# Designing a nanobody against a DUF192 protein

The target is a DUF192 domain-containing protein from Betaproteobacteria. Its site consists mostly of loops, with contributions from helix and strand residues.

Target sequence: MRNSSVLRGLFVAALVWASPAVPACAQELKTVELGIAGHRLVAEVAATQATRTTGLMNRFSLKPDHGMLFVFPEEQPMAFWMHNTYVPLSIAFIAADGHILNIEDMAPLTESTHPSRGQALYALEMKKGWFAERGISAGAQIEGIDKAPKARE

Starting nanobody: EVQLLESGGGEVQPGGSLRLSCAASGFTVSDYHMSWYRQAPGKQREWVSVIFIDGSTLYAESVKGRFTISRDNAKNTLYLQMSSLRAEDTAVYYCVRIARGIRYLTRDTADYWGQGTLVTVKP

Modelled complex:
């Protein structure tokens, strides 16, 4: 008489790790770590006309201590506005020697303009209030900015 | 299709005044940020002034208090009133339309340029 212990065959599902590949993830910007008055941040670097034009448009959040550094080919007066930009931002305009010229707060989805006070080579966008909460103002020196990729085209 | 036609340039004594005009066609001036740029001999183009869609204005530090940008929407025309002119203001002045899809103004953000009008301030 046979023992009727039914060994249930394990269906070993083939490891189908066909991840739904995220198409078109190749466009990440390089980053740079910056220091200002003892505070650290990580900035995506927008150093081409295409990446500067996109900026932080259509972003809905930023990580804490994350922002974007715009790098221009030469010092010049500039102005920014918040076209298609949903995250409330503060912008620091930065001279070629790495000091902050001025800081402006910018409301989402506005066409109001925010000018540099003098000739800037860089603009750093952080979440609104990031500079003020840390006591950072005009004249502050940015550490590490010389390590950012240089502007192209 | 899009055209920007500057006029009103010429020779002027130091301390004098000129009014530049830019007749626009193929678009409505009030639908765009509009700007005046200049290029002095041997120098790079630089923006001088901008009037934004909302009617607010911005000036380069070198001209603030001396130049006034304005527009007449009925005439579809942009103006630059220049006063207290200096030799350093000698340049070709360009009427410029700013592309709508961008977030910043620099020397390189214009999508359309006029032909330019020469302003000469005698030494």
């Amino acid at each position: 008489m046979r023992n009727s212990s039914v060994l249930r065959g394990l269906f070993v599902a083939a490891l189908v790790w066909a991840s739904p590949a995220v198409p078109a993830c190749a466009q990440e910007l390089k980053t740079v770590e910056l220091g200002i008055a003892g505070h650290r941040l990580v900035a995506e670097v927008a150093a081409t006309q295409a990446t500067r034009t996109t900026g932080l448009m259509n972003r809905f959040s930023l990580k804490p201590d994350h922002g974007m550094l715009f790098v221009f080919p030469e010092e010049q007066p500039m102005a920014f506005w918040m076209h298609n930009t949903y995250v409330p931002l503060s912008i620091a305009f930065i001279a070629a020697d790495g000091h902050i010229l001025n800081i402006e707060d910018m409301a989402p989805l506005t066409e109001s303009t925010h000018p540099s006070r003098g000739q800037a080579l860089y603009a750093l966008e952080m979440k609104k209030g990031w500079f003020a909460e840390r006591g950072i103002s005009a004249g502050a020196q940015i550490e590490g900015i010389d390590k950012a990729p240089k502007a192209r085209e | 299709e899009v055209q920007l036609l500057e006029s009103g340039g010429g020779e002027v004594q130091p301390g004098g005044s000129l009014r530049l005009s830019c007749a626009a066609s193929g678009f409505t001036v009030s639908d765009y940020h509009m700007s005046w740029y200049r290029q002095a001999p041997g120098k790079q183009r630089e923006w001088v002034s901008v009037i934004f869609i909302d009617g607010s204005t911005l000036y380069a530090e070198s001209v603030k208090g001396r130049f006034t940008i304005s527009r007449d929407n009925a005439k579809n025309t942009l103006y630059l009133q220049m006063s207290s002119l200096r030799a350093e203001d000698t340049a070709v002045y360009y009427c410029v339309r700013i592309a709508r899809g961008i977030r910043y103004l620099t020397r390189d953000t214009a999508d359309y340029w006029g032909q330019g009008t020469l302003v000469t301030v005698k030494p």

Each chain is numbered sequentially, without an antibody numbering scheme. Mutations are always in the binder, and each mutant is compared with the incumbent, the best design so far. However plausible, the structures and binding effects are computed, not measured.

## Mutant 1

Problem: Gly101 grazes target His83, while Leu105 packs against target Trp81 and pairs backbones with Ala79. What does Gly101→Ser + Leu105→Trp do?

Solution: The mutant is predicted to bind far more tightly and becomes the incumbent. Ser101 meets His83, and Trp105 adds target Pro77 and Met78 to leucine's contacts. The broad indole plausibly buries more surface, though either mutation could contribute.

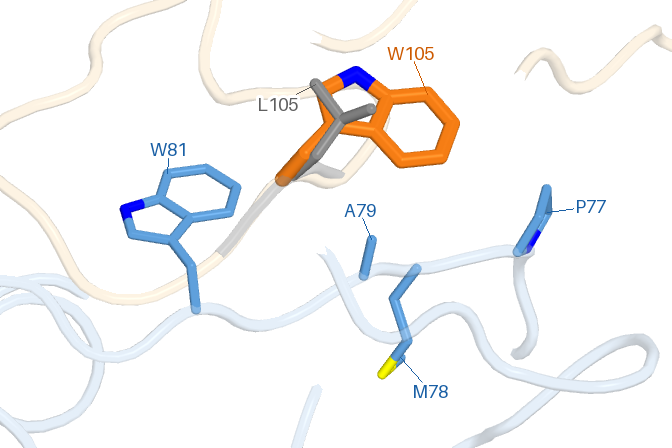
Leu105→Trp, old side chain gray and new orange, with target Pro77, Met78, Ala79 and Trp81 in blue. Dashes in these pictures mark polar contacts in a single prediction; the text follows the consensus of the predictions, so the two can differ.

## Mutant 2

Problem: Asp54 hydrogen-bonds to target Thr113, and Arg107 to Glu75 and Gln76. How does Asp54→Trp + Arg107→His fare?

Solution: The modelled interface deteriorates sharply. Trp54 reaches target Trp81 and Glu111, and His107 retains Gln76, but the added packing apparently cannot replace the lost hydrogen bonds.

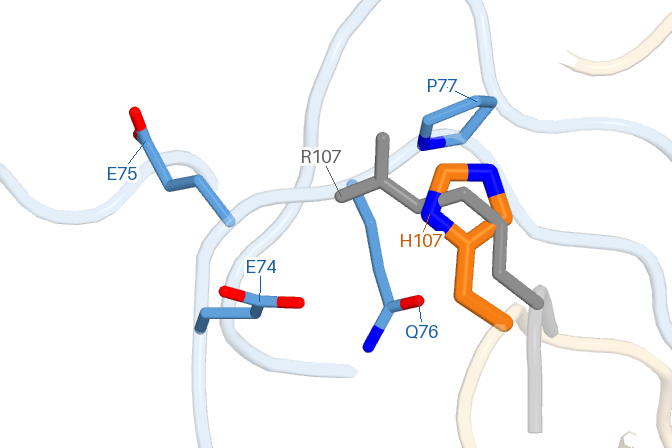
Arg107→His beside target Glu74, Glu75 and Gln76.

## Mutant 3

Problem: Phe52 contacts target Ala79 and Thr113, and Ser101 contacts His83; Ala99 and Ala110 touch little or nothing. What follows from Phe52→Leu + Ala99→Leu + Ser101→Gly + Ala110→Pro?

Solution: Much weaker binding is predicted. Leu52 loses Ala79, Gly101 only skims His83, and Leu99 and Pro110 add no firm contact. Reduced packing may be responsible, or proline may distort CDR3.

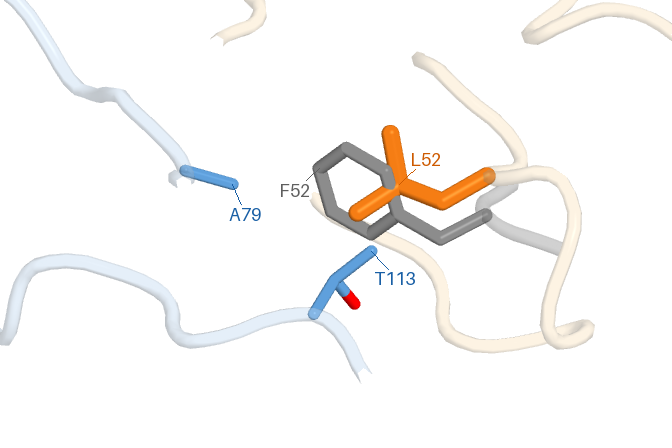
Phe52→Leu beside target Ala79 and Thr113.

## Mutant 4

Problem: Arg103 salt-bridges target Glu125 and hydrogen-bonds to Trp81 and Thr85; Tyr104 lies against Arg52, Thr53, Phe72 and Phe80. What does Arg103→Asn + Tyr104→Ser do?

Solution: The pair is predicted to be strongly deleterious. Asn103 loses Glu125 and Thr85, and Ser104 keeps only Phe80. Both side chains seem too short for the site.

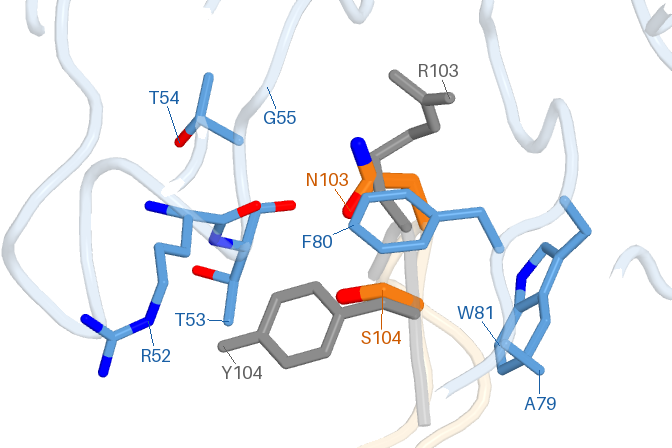
Arg103→Asn + Tyr104→Ser near target Arg52, Phe80 and Trp81.

## Mutant 5

Problem: Ser56 hydrogen-bonds to target Thr113, and Ala99 brushes Trp81. How does Ser56→Leu + Ala99→Asp compare?

Solution: The modelled interface improves, and both mutations are kept. Leu56 rests on target Pro115, while Asp99 remains peripheral. Nonpolar contact with the proline ring is a likely, though unisolated, cause.

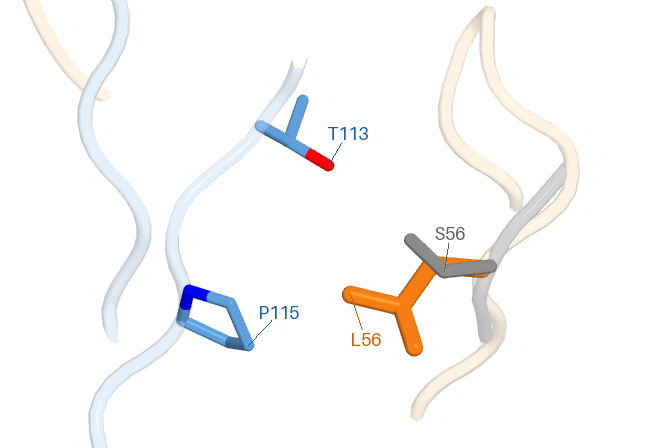
Ser56→Leu beside target Thr113 and Pro115.

## Mutant 6

Problem: Leu58 has no stable partner, while Arg103 bonds to target Trp81, Thr85 and Glu125. What about Leu58→Phe + Arg103→Phe?

Solution: This mutant is predicted to bind far more weakly. Phe58 finds target Pro77, and Phe103 packs widely, including against Phe70 and Phe80. Aromatic packing appears a poor substitute for arginine's salt bridge and side-chain hydrogen bonds.

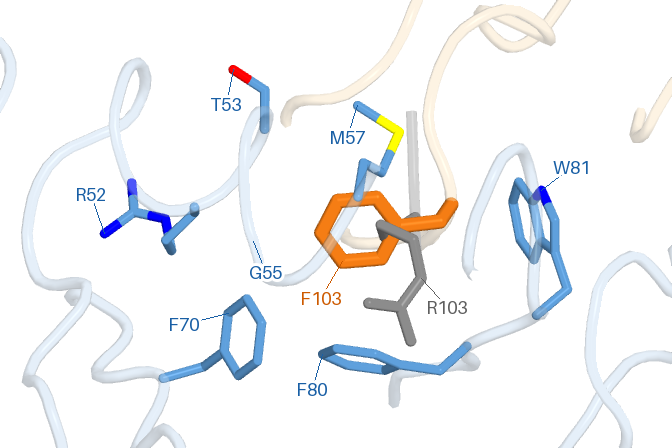
Arg103→Phe among target Met57, Phe70, Phe80 and Trp81.

## Mutant 7

Problem: Arg103 reaches target Glu125, Trp105 covers Pro77, Met78 and Trp81, Thr106 contacts Phe72, Gln76 and Met78, and Asp108 sits near Glu74. What does Arg103→Trp + Trp105→Ile + Thr106→Asn + Asp108→His do?

Solution: Predicted binding weakens greatly. His108 hydrogen-bonds to target Gln49, but the salt bridge and backbone pairing with Ala79 and Trp81 disappear. CDR3 seems displaced, outweighing any relief of repulsion from Glu74.

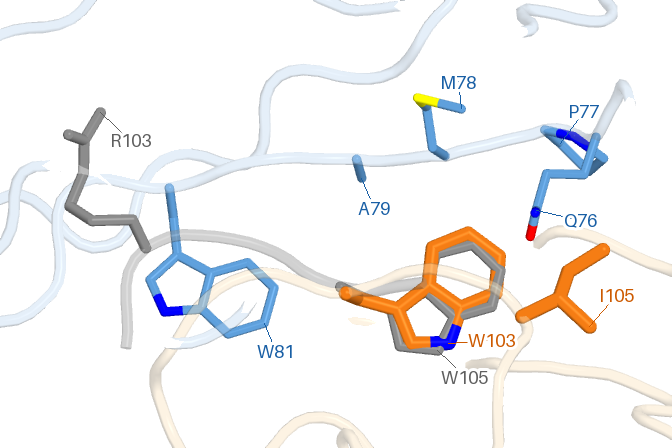
Arg103→Trp + Trp105→Ile near target Gln76, Ala79 and Trp81, with the old binder overlaid on the new pose.

## Mutant 8

Problem: His33 contacts target Trp81, Asp99 grazes it, Trp105 spans Pro77, Met78 and Trp81, and Arg107 salt-bridges Glu74. How does His33→Phe + Asp99→Gly + Trp105→Phe + Arg107→Gly fare?

Solution: The combination is predicted to be highly deleterious. Both phenylalanines touch Trp81, but Phe105 misses Pro77 and Met78, and Gly107 cannot bridge to Glu74. These losses probably contribute.

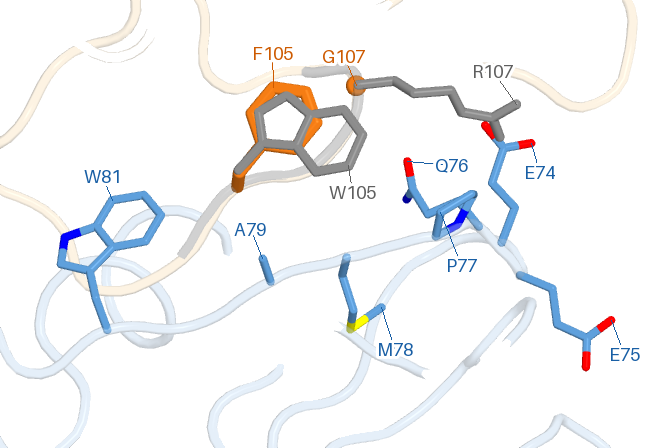
Trp105→Phe + Arg107→Gly near target Glu74, Pro77, Met78 and Trp81.

## Mutant 9

Problem: Asp54, Leu56, Arg103 and Thr106 have partners including target Thr113, Pro115, Glu125 and Phe72, respectively. What follows from Asp54→Ala + Leu56→Lys + Arg103→Thr + Thr106→Lys?

Solution: Far weaker binding is expected. The nanobody cannot be placed reliably, so no new contacts are available to explain the result.

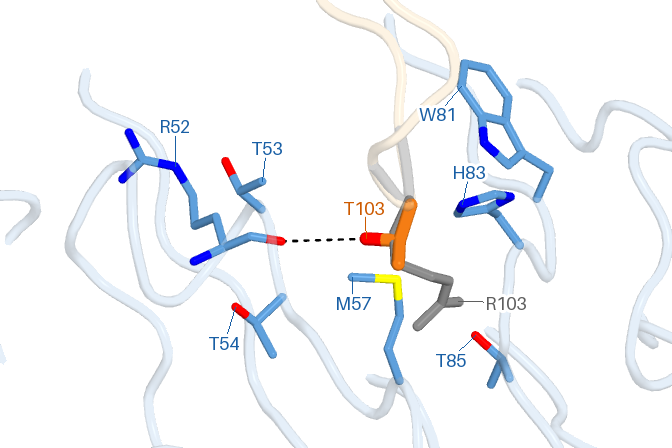
Arg103→Thr with target Met57, Trp81 and Thr85.

## Mutant 10

Problem: Asp99 skims target Trp81, while Trp105 packs against it and pairs backbones with Ala79. What does Asp99→Thr + Trp105→Pro do?

Solution: The modelled interface deteriorates severely. Thr99 has no lasting contact, and Pro105 hardly reaches Ala79. Proline lacks both a backbone NH and a broad aromatic face, which likely explains the lost pairing and packing.

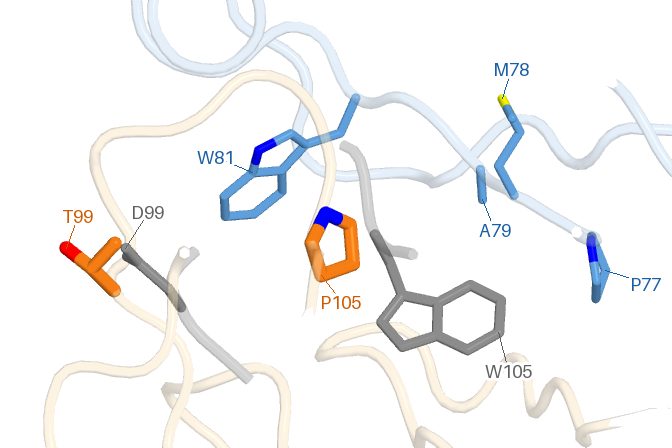
Asp99→Thr + Trp105→Pro near target Pro77, Ala79 and Trp81.

## Mutant 11

Problem: Asp31, Tyr32 and Ile98 lack steady target contacts, and the Ser101 backbone hydrogen-bonds to target His83. How does Asp31→Ser + Tyr32→Asn + Ile98→Leu + Ser101→Leu compare?

Solution: The set is predicted to be beneficial and carries forward. Leu101 packs against His83, while the backbones of binder Arg100 and Arg103 gain hydrogen bonds to target Trp81 and Thr53, respectively. Leu101 may help seat CDR3, though the other mutations could act indirectly.

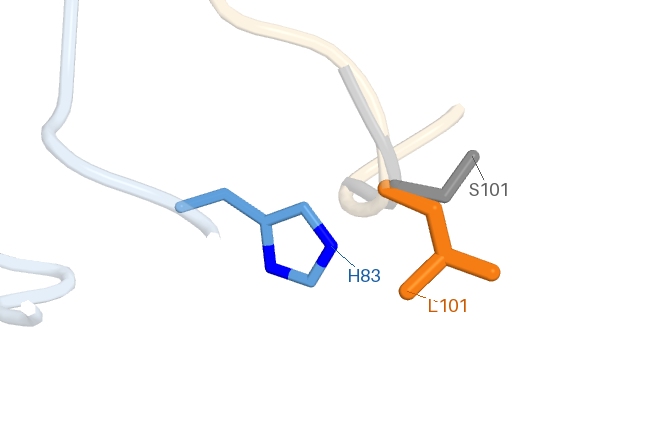
Ser101→Leu beside target His83.

## Mutant 12

Problem: Leu101 touches target His83, Ile102 touches Thr53, Trp105 covers Pro77 and Met78, and Arg107 bonds to Glu74 and Gln76. What about Leu101→Ser + Ile102→Gly + Trp105→Phe + Arg107→Gly?

Solution: The mutant is predicted to bind more weakly. Those contacts fade or vanish, although Gly102 and Phe105 keep backbone bonds to target Trp81 and Ala79. The smaller residues presumably fill the site less well.

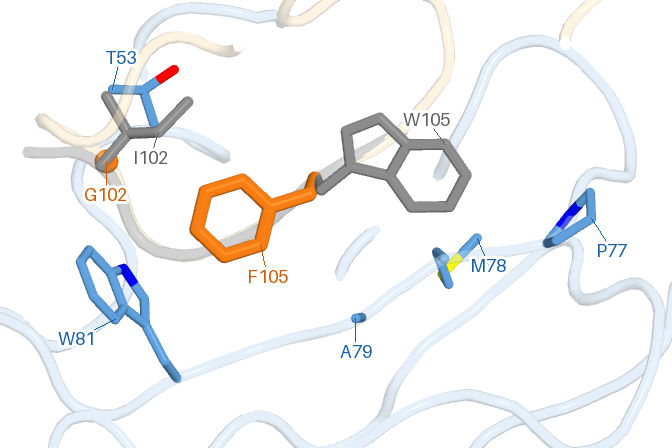
Ile102→Gly + Trp105→Phe near target Thr53, Ala79 and Trp81.

## Mutant 13

Problem: Arg100 and Arg103 salt-bridge target Glu111 and Glu125, respectively. What does Arg100→Asn + Arg103→Trp do?

Solution: Computed affinity falls steeply. Asn100 only brushes target Trp81, while Trp103 contacts Thr53, Phe80 and their neighbours. Losing both charge pairs probably costs more than the ring recovers.

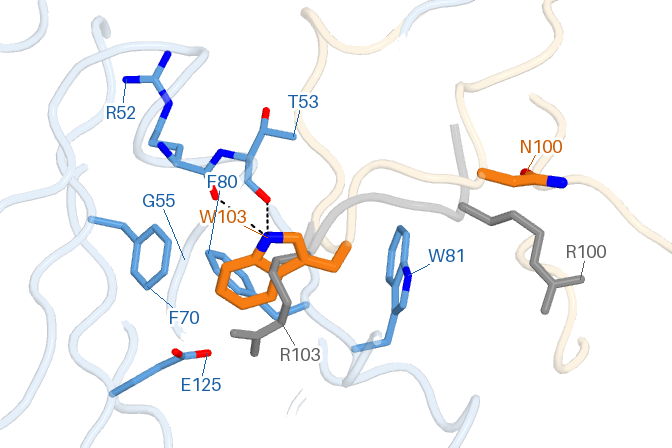
Arg100→Asn + Arg103→Trp with target Phe80, Trp81 and Glu125.

## Mutant 14

Problem: Ile102 rests on target Thr53, and Arg103 engages Thr85 and Glu125. How does Ile102→Gln + Arg103→Gln fare?

Solution: The modelled interface deteriorates. Gln102 preserves isoleucine's contacts, whereas Gln103 loses Thr85 and Glu125 but hydrogen-bonds to the target backbone at Arg52 and Thr53. Those bonds may partly compensate for the missing charge.

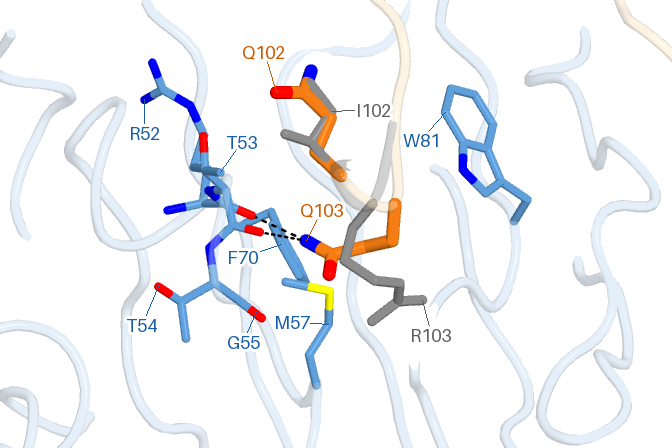
Ile102→Gln + Arg103→Gln near target Arg52, Thr53 and Trp81.

## Mutant 15

Problem: Asp99 grazes target Trp81, Leu101 contacts His83, and Arg103 and Arg107 pair with Glu125 and Glu74. What follows from Asp99→Gly + Leu101→Gly + Arg103→Asn + Arg107→Ser?

Solution: Together they are predicted to be strongly deleterious. Asn103 and Ser107 still hydrogen-bond to target Trp81 and Gln76, but both salt bridges and the His83 packing go, plausibly explaining the decline.

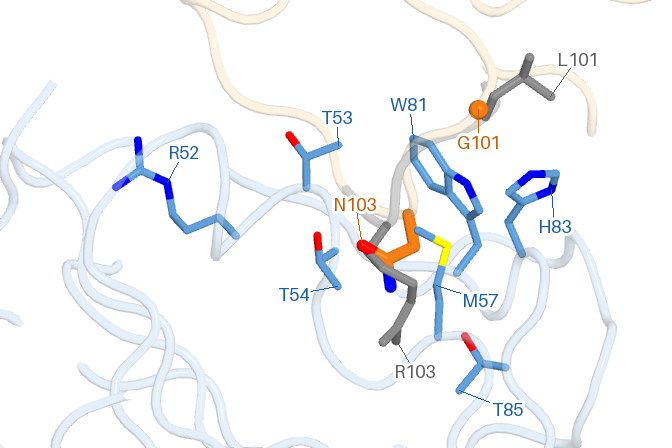
Leu101→Gly + Arg103→Asn near target Trp81, His83 and Thr85.

## Mutant 16

Problem: Ile102 contacts target Thr53, and Trp105 lies across Pro77, Met78 and Trp81. What does Ile102→Asn + Trp105→Val do?

Solution: The mutant is predicted to bind much more weakly. Asn102 retains its predecessor's contacts, but Val105 keeps only the backbone bond to target Ala79, suggesting that pairing needs the support of side-chain packing.

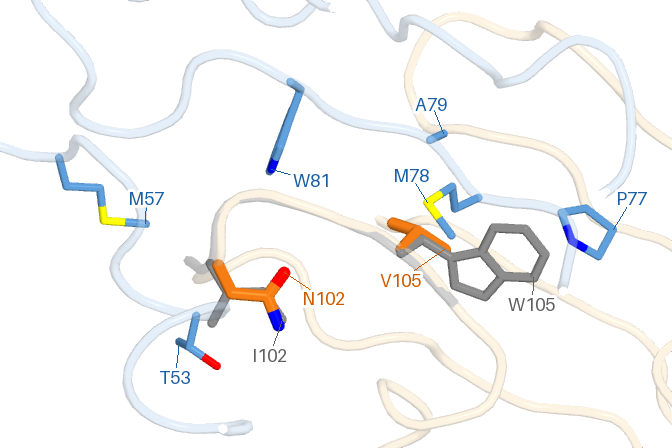
Ile102→Asn + Trp105→Val near target Thr53, Pro77, Ala79 and Trp81.

## What this target wants

The best design combines mutants 1, 5 and 11. It has a confidently modelled interface and is predicted to bind far more tightly than the starting nanobody.

Final sequence: EVQLLESGGGEVQPGGSLRLSCAASGFTVSSNHMSWYRQAPGKQREWVSVIFIDGLTLYAESVKGRFTISRDNAKNTLYLQMSSLRAEDTAVYYCVRLDRLIRYWTRDTADYWGQGTLVTVKP

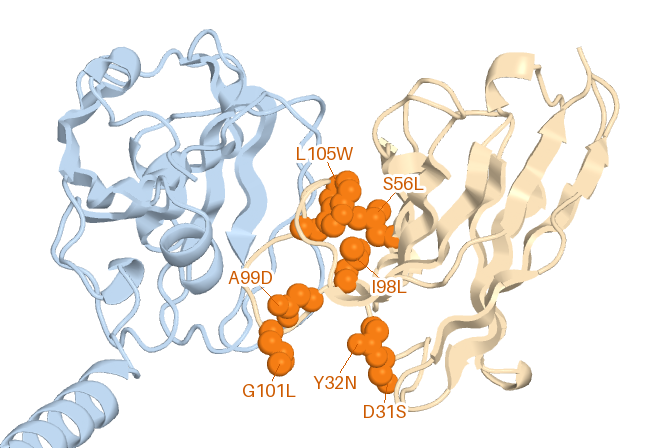
The final complex, target pale blue and binder pale orange, with side chains changed from the start as orange spheres.

The predictions favor a CDR3 that pairs its backbone with target Ala79 and Trp81. Along it, they favor a long, positive Arg103 reaching target Glu125 and Thr85, an aromatic Tyr104 against Phe72 and Phe80, and a broad Trp105 over Pro77, Met78 and Trp81. Binder Arg100 and Arg107 add salt bridges to target Glu111 and Glu74, while binder Leu101, Ile102 and Thr106 supply packing. In CDR2, Phe52, Asp54 and Leu56 provide aromatic, hydrogen-bonding and aliphatic partners for target Ala79, Thr113 and Pro115.

The predictions disfavor neutral replacements for binder Arg103, even large aromatics, as well as smaller residues at position 105 and trimming CDR3 contacts to glycine. Because every mutant combines mutations, these preferences for individual positions remain inferences.